Side-chain substitutions in a minibinder designed against a phage polynucleotide kinase/phosphatase

The target was a polynucleotide kinase/phosphatase from an unclassified Caudoviricetes phage, possibly represented here by a single domain.

Target sequence: MQAMSPKSTKFVIVDIDGTLSCFKHRLNLVPPKEEQGKQEAWRQFVAASVDDPAFHQTINTVNDLKVAGCSIIILTARSEEFREITEKWLKDNCVAYDKLIMRSLDDLRSDEDIKEEVLRKAGLERIRCVFEDSPRVVKLLREMGLQVYQCQ

Starting minibinder sequence: GVDLDALTDDQKANIWEHVKGYVPDLTLEEFVDIVDEVPGAEPVVEAAFEIIYLEYRGDPDDPETRAALAAAVERLRAAVKEAQELLAAARAQ

Predicted complex (target, then binder):
Amino acid sequence: MQAMSPKSTKFVIVDIDGTLSCFKHRLNLVPPKEEQGKQEAWRQFVAASVDDPAFHQTINTVNDLKVAGCSIIILTARSEEFREITEKWLKDNCVAYDKLIMRSLDDLRSDEDIKEEVLRKAGLERIRCVFEDSPRVVKLLREMGLQVYQCQ
Amino acid sequence: GVDLDALTDDQKANIWEHVKGYVPDLTLEEFVDIVDEVPGAEPVVEAAFEIIYLEYRGDPDDPETRAALAAAVERLRAAVKEAQELLAAARAQ
Repeated sequence: MQAMSPKSTKFVIVDIDGTLSCFKHRLNLVPPKEEQGKQEAWRQFVAASVDDPAFHQTINTVNDLKVAGCSIIILTARSEEFREITEKWLKDNCVAYDKLIMRSLDDLRSDEDIKEEVLRKAGLERIRCVFEDSPRVVKLLREMGLQVYQCQ
Repeated sequence: GVDLDALTDDQKANIWEHVKGYVPDLTLEEFVDIVDEVPGAEPVVEAAFEIIYLEYRGDPDDPETRAALAAAVERLRAAVKEAQELLAAARAQ
């Protein structure tokens, strides 16, 4: 018999785009559909994230969970190429986190497939909840049995 | 809000590429003219951005996503028609 405590699930998974940050000002940089399979087509879109407005209420909730003892794992489909500017944005907006996991270089899979792989490797039973905005990601993660709070 | 004055020519072309199939009579040249010359062209670009958002982030198998996209396409078509009329009126002077 394994003892299960509500506090033993300590990982909180948090997306960036649309969850912590607003990307609406960058929509003119989304590549056309036929170019979306090319990693280089997204570089201007992600690079413009330095100017993203913050969703402060979401950030405050995440920071409160960290104070309460949760481990905060930022999980983003942004490429590792943009780690430096992403870490700066998180710092400038006072996001308290334990780890930032990004899309591996040259990984062209869908956002939801990348996130599914990471979360299954981490162990779904260790995850308290997920904050996510993307309908496709939310749908998949809920089908995996995770508690997902859809932002926005 | 969308700052139309901040859009580059490449960005305008990119927006048009996303929406051209929904407004087949709208050329790139006319779209650029609307953005550059028509006062109050923001609804055209705002509808285009909603279409880009829904196609980028929406679930195409979800009826609510499909309904939202159809509504945004109707807003785009209406906004383009109004902008075309304003452009024509301005040029007739």

All structures and mutational effects described here were computed, and none was measured experimentally.

The N14A mutation was predicted to diminish binding. Asn14, in the binder's first helix, had formed hydrogen bonds to the backbone of target Asn28 and Val30 and rested against Pro32. Alanine made only marginal contact with Asn28. A methyl group cannot form hydrogen bonds, so the loss of the amide's grip on the target main chain was the likely cause.

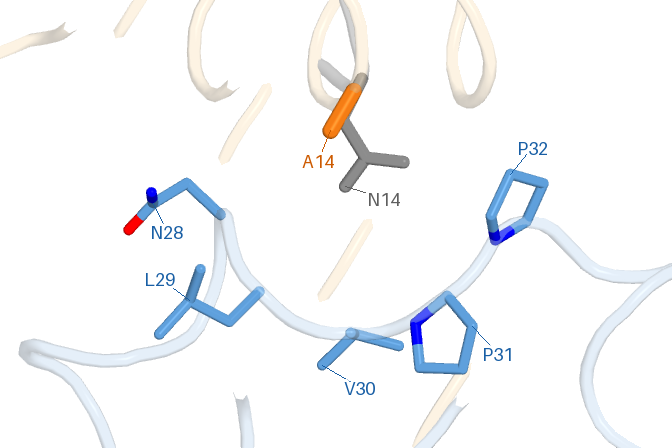
The N14A site beside target Asn28, Val30 and Pro32, with the old side chain in gray, the new one in orange and target residues in blue. Each close-up shows one of several predicted models, with close polar atoms joined by dashes; some don't hold up in repeat predictions, and the text doesn't count them.

G58D, in the loop following the binder's third helix, was predicted to be damaging. The backbone of Gly58 had hydrogen bonded to target Arg136, whereas aspartate hardly reached that residue, despite their complementary charges. Glycine can adopt backbone conformations that other residues disfavor, and the bond may have depended on one of them.

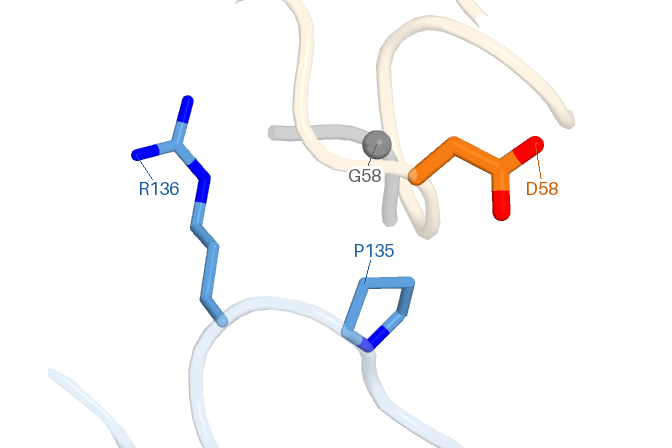
The G58D site with target Pro135 and Arg136.

In the third helix itself, Y56F was predicted to be tolerated. Like Tyr56, phenylalanine lay against target Phe23, Val30, Trp42 and Phe45, and its backbone kept a hydrogen bond to Arg136. The hydroxyl therefore appeared dispensable in this hydrophobic, largely aromatic environment. With no gain, the parent sequence was retained.

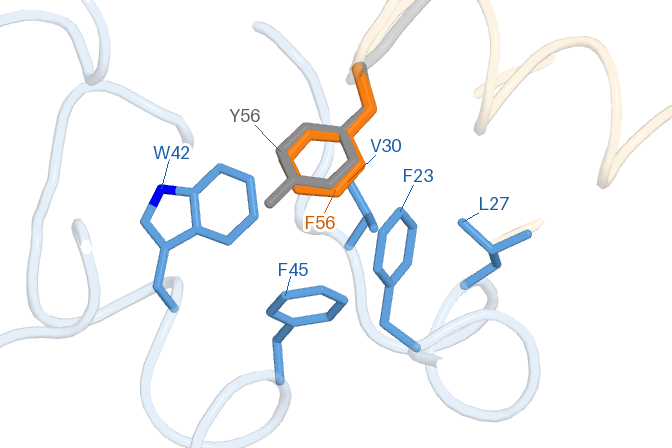
The Y56F site among target Phe23, Val30, Trp42 and Phe45.

The double mutation G58W/D59W was predicted to diminish binding severely. In this binder loop, Trp58 only grazed target Pro135 and lacked glycine's backbone bond to Arg136. Trp59 found no stable partner, whereas Asp59 had formed a salt bridge with target Lys139. Binder Tyr56 also lost its backbone bond to Arg136. The bulky rings probably displaced the loop from a polar patch, although their separate effects could not be resolved.

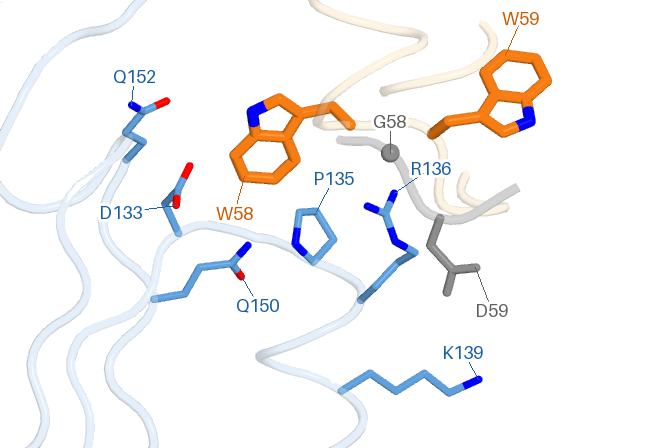
The G58W/D59W sites near target Pro135, Arg136 and Lys139.

Weaker binding was also predicted for L26I/R57Y. Binder position 26, in a loop, had no persistent target contact with either side chain. Arg57, in the third helix, had touched target Phe23, hydrogen bonded to the backbone of Asp17 and formed a salt bridge with Asp133. Tyrosine lay against Phe23, Asp133, Ser134 and Pro135, with hydrogen bonds to Asp133 and the Ser134 backbone. These contacts may not have made up for the loss of a positive charge beside acidic residues, but an effect of L26I on the binder's fold could not be excluded.

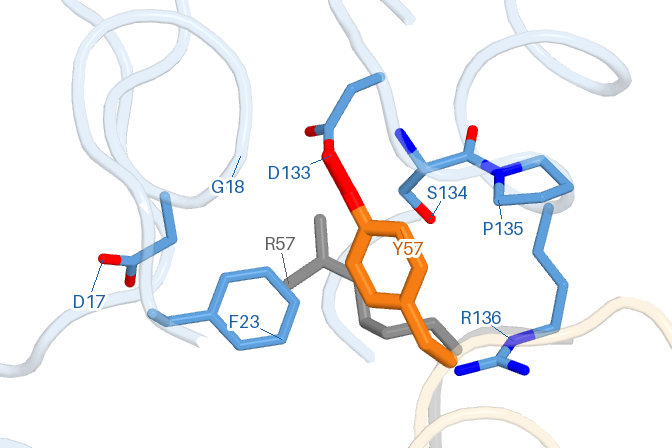
The R57Y site with target Asp17, Phe23, Asp133, Ser134 and Pro135.

N14R was predicted to be damaging. Arginine leaned on target Leu29, giving up the bonds to the Asn28 and Val30 backbone and the contact with Pro32. Although arginine is a good hydrogen bond donor, its long side chain apparently could not place its polar groups where the short amide had been.

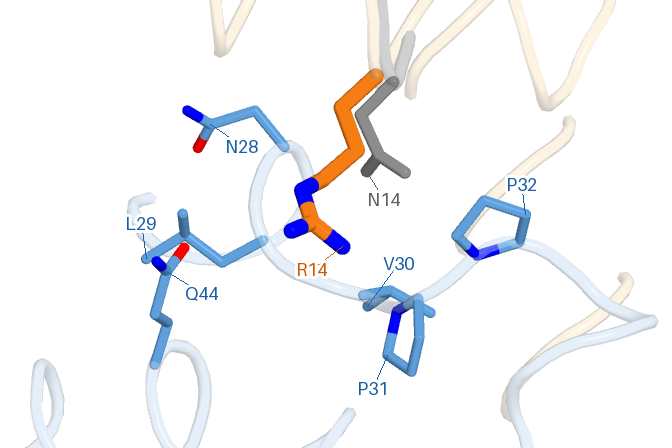
The N14R site alongside target Asn28, Leu29, Val30 and Pro32.

For N14E/Y56I, the prediction was a severe loss of binding, and no reliable bound arrangement emerged. The variant removed the binder amide that engaged target Asn28 and Val30, together with the ring that sat against Phe23, Val30, Trp42 and Phe45. The new contacts could not be interpreted, nor the loss assigned to either mutation.

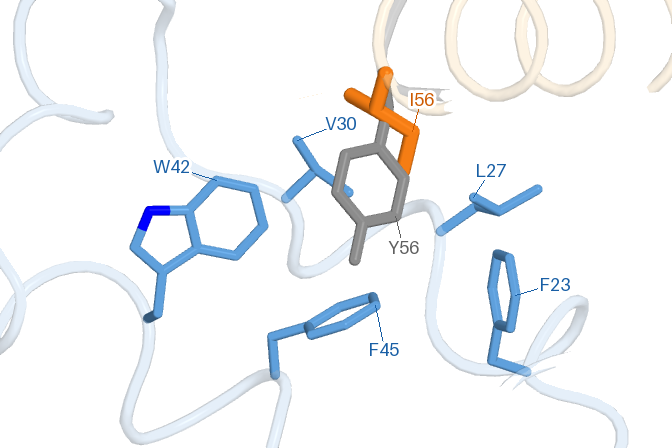
The Y56I site of N14E/Y56I, with target Phe23, Val30, Trp42 and Phe45.

H18N, in the binder's first helix, was predicted to boost binding. His18 had packed against target Val30 and hydrogen bonded to the backbone of Val30 and Pro31. Asparagine kept only the bond to Val30, and binder Ile52 lost contact with target Leu27. A smaller polar residue may have fitted more comfortably against the target main chain, but the contacts alone did not explain the gain. This variant became the parent sequence.

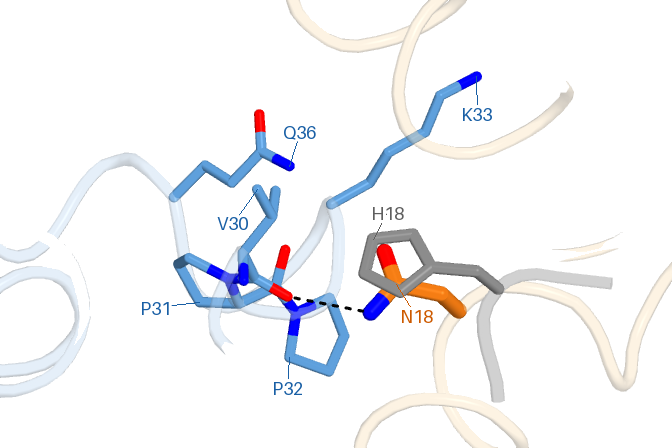
The H18N site next to target Val30, Pro31 and Pro32.

On this background, Y56T was predicted to be highly damaging, and the complex could not be modelled with confidence. Threonine is small, polar and branched close to the backbone. It presumably could not fill the space that the binder's aromatic ring had occupied among target Phe23, Val30, Trp42 and Phe45.

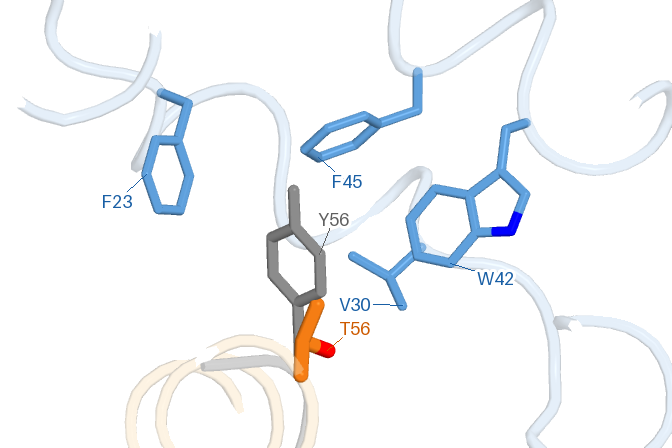
The Y56T site with target Phe23, Val30, Trp42 and Phe45.

N14V was predicted to diminish binding sharply. Valine made only glancing contact with target Asn28 and Val30, whose backbone Asn14 had engaged. It is similar in size to asparagine but has no polar side-chain atoms, which suggested that occupying the space was not enough.

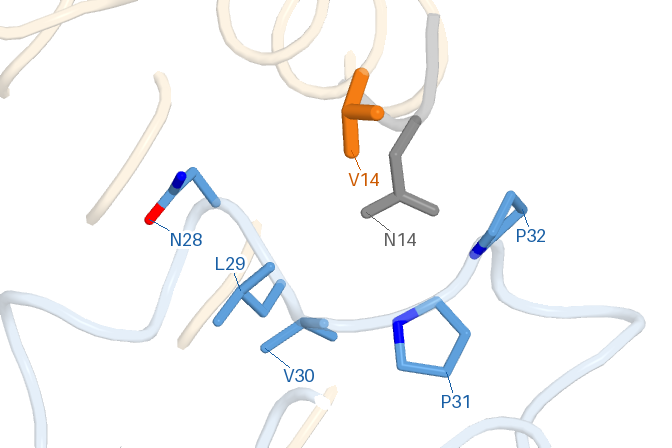
The N14V site facing target Asn28 and Val30.

Introduced alone, Y56I was predicted to be damaging. Isoleucine kept the contact with target Val30 and the backbone bond to Arg136, but no longer reached Phe23, Trp42 or Phe45. In the binder's first helix, Asn18 gained a bond to the backbone of target Pro31, while Asn14 lost its bonds to Asn28 and Val30. Hydrophobicity without a ring thus seemed insufficient, and the poorer fit appeared to shift distant contacts. The larger loss with N14E/Y56I hinted at an added cost from glutamate, although the parent sequences differed.

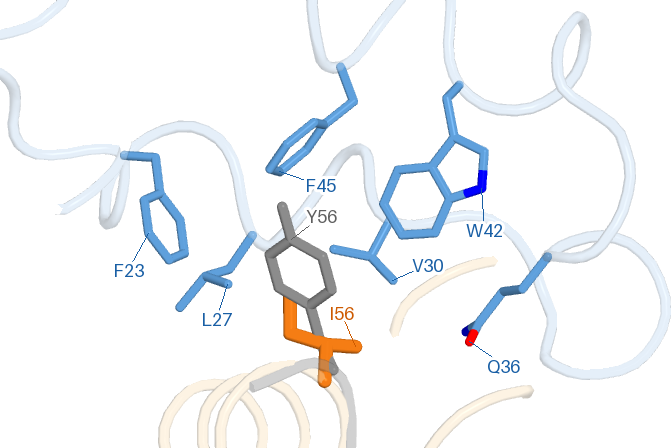
The Y56I site surrounded by target Phe23, Val30, Trp42 and Phe45.

A large drop in binding was predicted for Q11Y/I52A, which yielded no dependable model of the complex. Gln11, in the binder's first helix, had hydrogen bonded to target Asn28 and lain against Asn28 and Leu29. Ile52, in the third helix, had covered target Val30. Crowding by the tyrosine, a gap left by the alanine, or their combination could have been responsible.

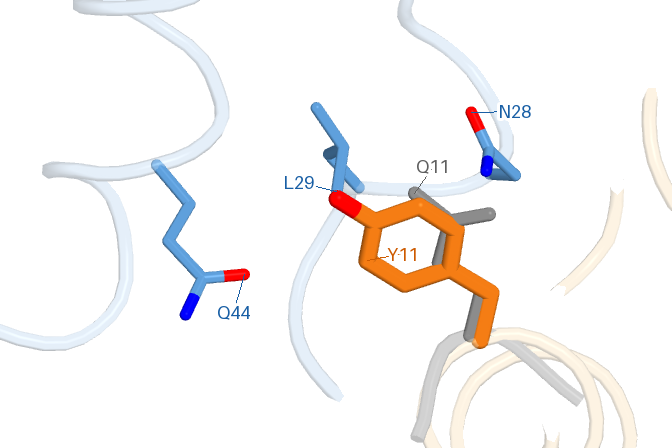
The Q11Y site of Q11Y/I52A, with target Asn28 and Leu29.

Y53F was predicted to leave binding essentially unchanged. At this position in the binder's third helix, either ring packed against target Phe23 and Leu27. The interaction appeared to be nonpolar and to need no hydroxyl, and the mutation was not carried forward.

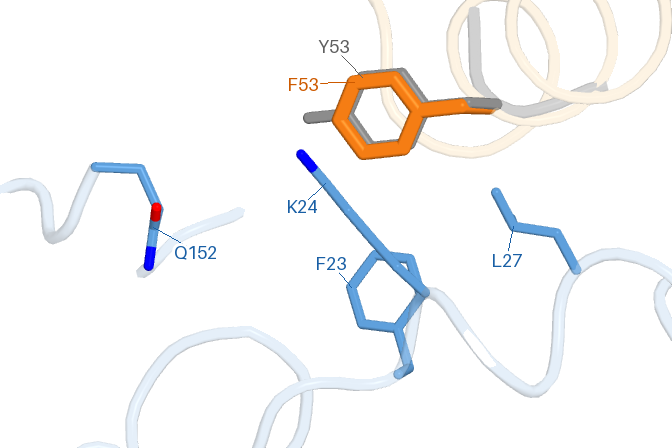
The Y53F site against target Phe23 and Leu27.

The Q11K/F49L variant was predicted to be advantageous. Lys11 stayed against target Asn28 and Leu29 but lacked glutamine's hydrogen bond to Asn28. Leu49, in the binder's third helix, met target Leu27 and Asn28 just as phenylalanine had. Neither mutation gained a partner, so the contacts left the improvement unexplained, and neither could be credited alone. They did suggest that the glutamine's bond and the aromatic ring were not essential. Both mutations joined H18N in the parent sequence.

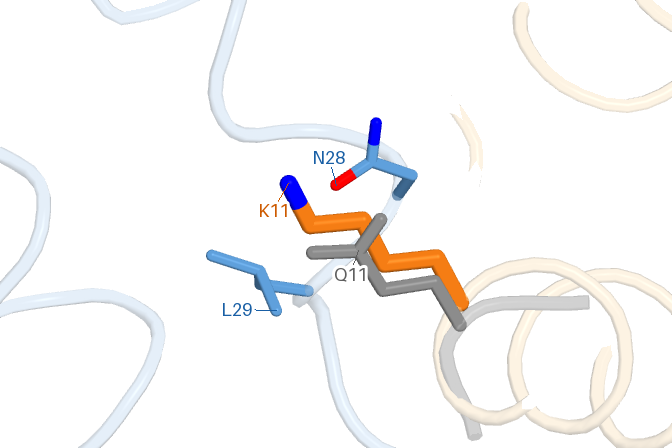
The Q11K site of Q11K/F49L, with target Asn28 and Leu29.

Lengthening the amide at binder position 18 with N18Q was predicted to diminish binding. Glutamine preserved the hydrogen bond to the backbone of target Val30 and added contact with Pro32. As with histidine, more contact accompanied a poorer outcome than asparagine gave, consistent with a site suited to a compact side chain.

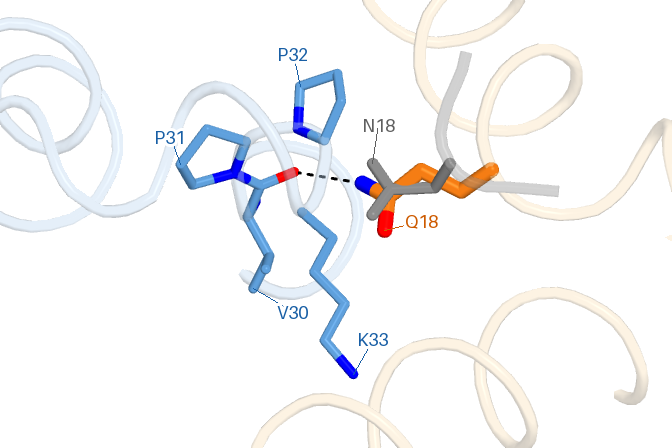
The N18Q site beside target Val30 and Pro32.

N14D was predicted to be severely damaging. Aspartate lost the bonds to the backbone of target Asn28 and Val30 and merely brushed Asn28 and Leu29. Binder Leu7 also parted from target Asn28, and binder Lys11 from target Leu29. Aspartate has nearly the shape of asparagine, but its carboxylate cannot donate hydrogen bonds and would be repelled by backbone carbonyls. Together with the other substitutions here, this implied a need for a donor of the right length.

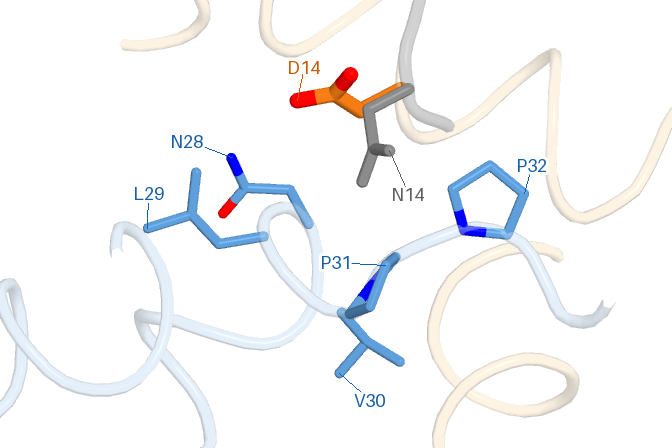
The N14D site near target Asn28, Leu29 and Val30.

The best design overall carried Q11K/H18N/F49L. It was predicted to bind far better than the starting minibinder, and its interface was modelled with confidence.

Final minibinder sequence: GVDLDALTDDKKANIWENVKGYVPDLTLEEFVDIVDEVPGAEPVVEAALEIIYLEYRGDPDDPETRAALAAAVERLRAAVKEAQELLAAARAQ

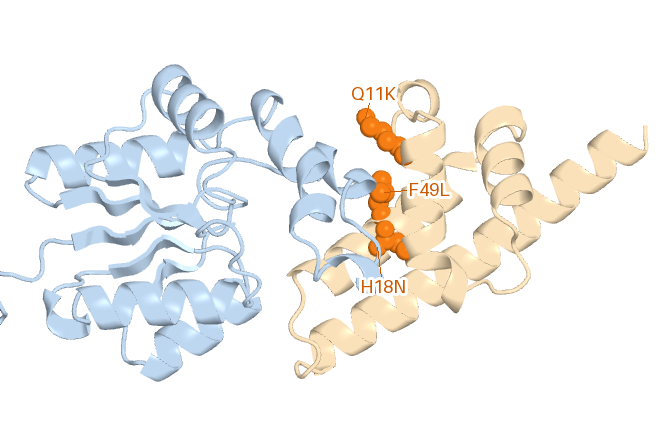
The final complex, with the target in pale blue, the binder in pale orange and the side chains of Q11K/H18N/F49L as orange spheres.

Taken together, the predictions favored short, neutral amides in the binder's first helix, facing the target backbone from Asn28 to Val30. Asn14 was the most demanding, as every replacement tried fared worse, whether small, branched or charged. At position 18, asparagine was preferred to the larger histidine and glutamine. In the third helix, the predictions favored an aromatic ring at position 56 against target Phe23, Val30, Trp42 and Phe45, with isoleucine and especially threonine to be avoided. Tyrosine and phenylalanine served equally well there and at position 53. Lys11 and Leu49 were favored as a pair, while combining tyrosine at position 11 with alanine at position 52 was strongly disfavored.

Beyond the hydrophobic patch, the predictions favored keeping binder Gly58 for its backbone bond to target Arg136. They also supported retaining binder Arg57 and Asp59 opposite target Asp133 and Lys139, although these were changed only in double mutants. Aspartate at position 58 and paired tryptophans in this loop were disfavored. Overall, the modelled target rewarded well-placed backbone hydrogen bonds, aromatic packing and matched charges more than added bulk.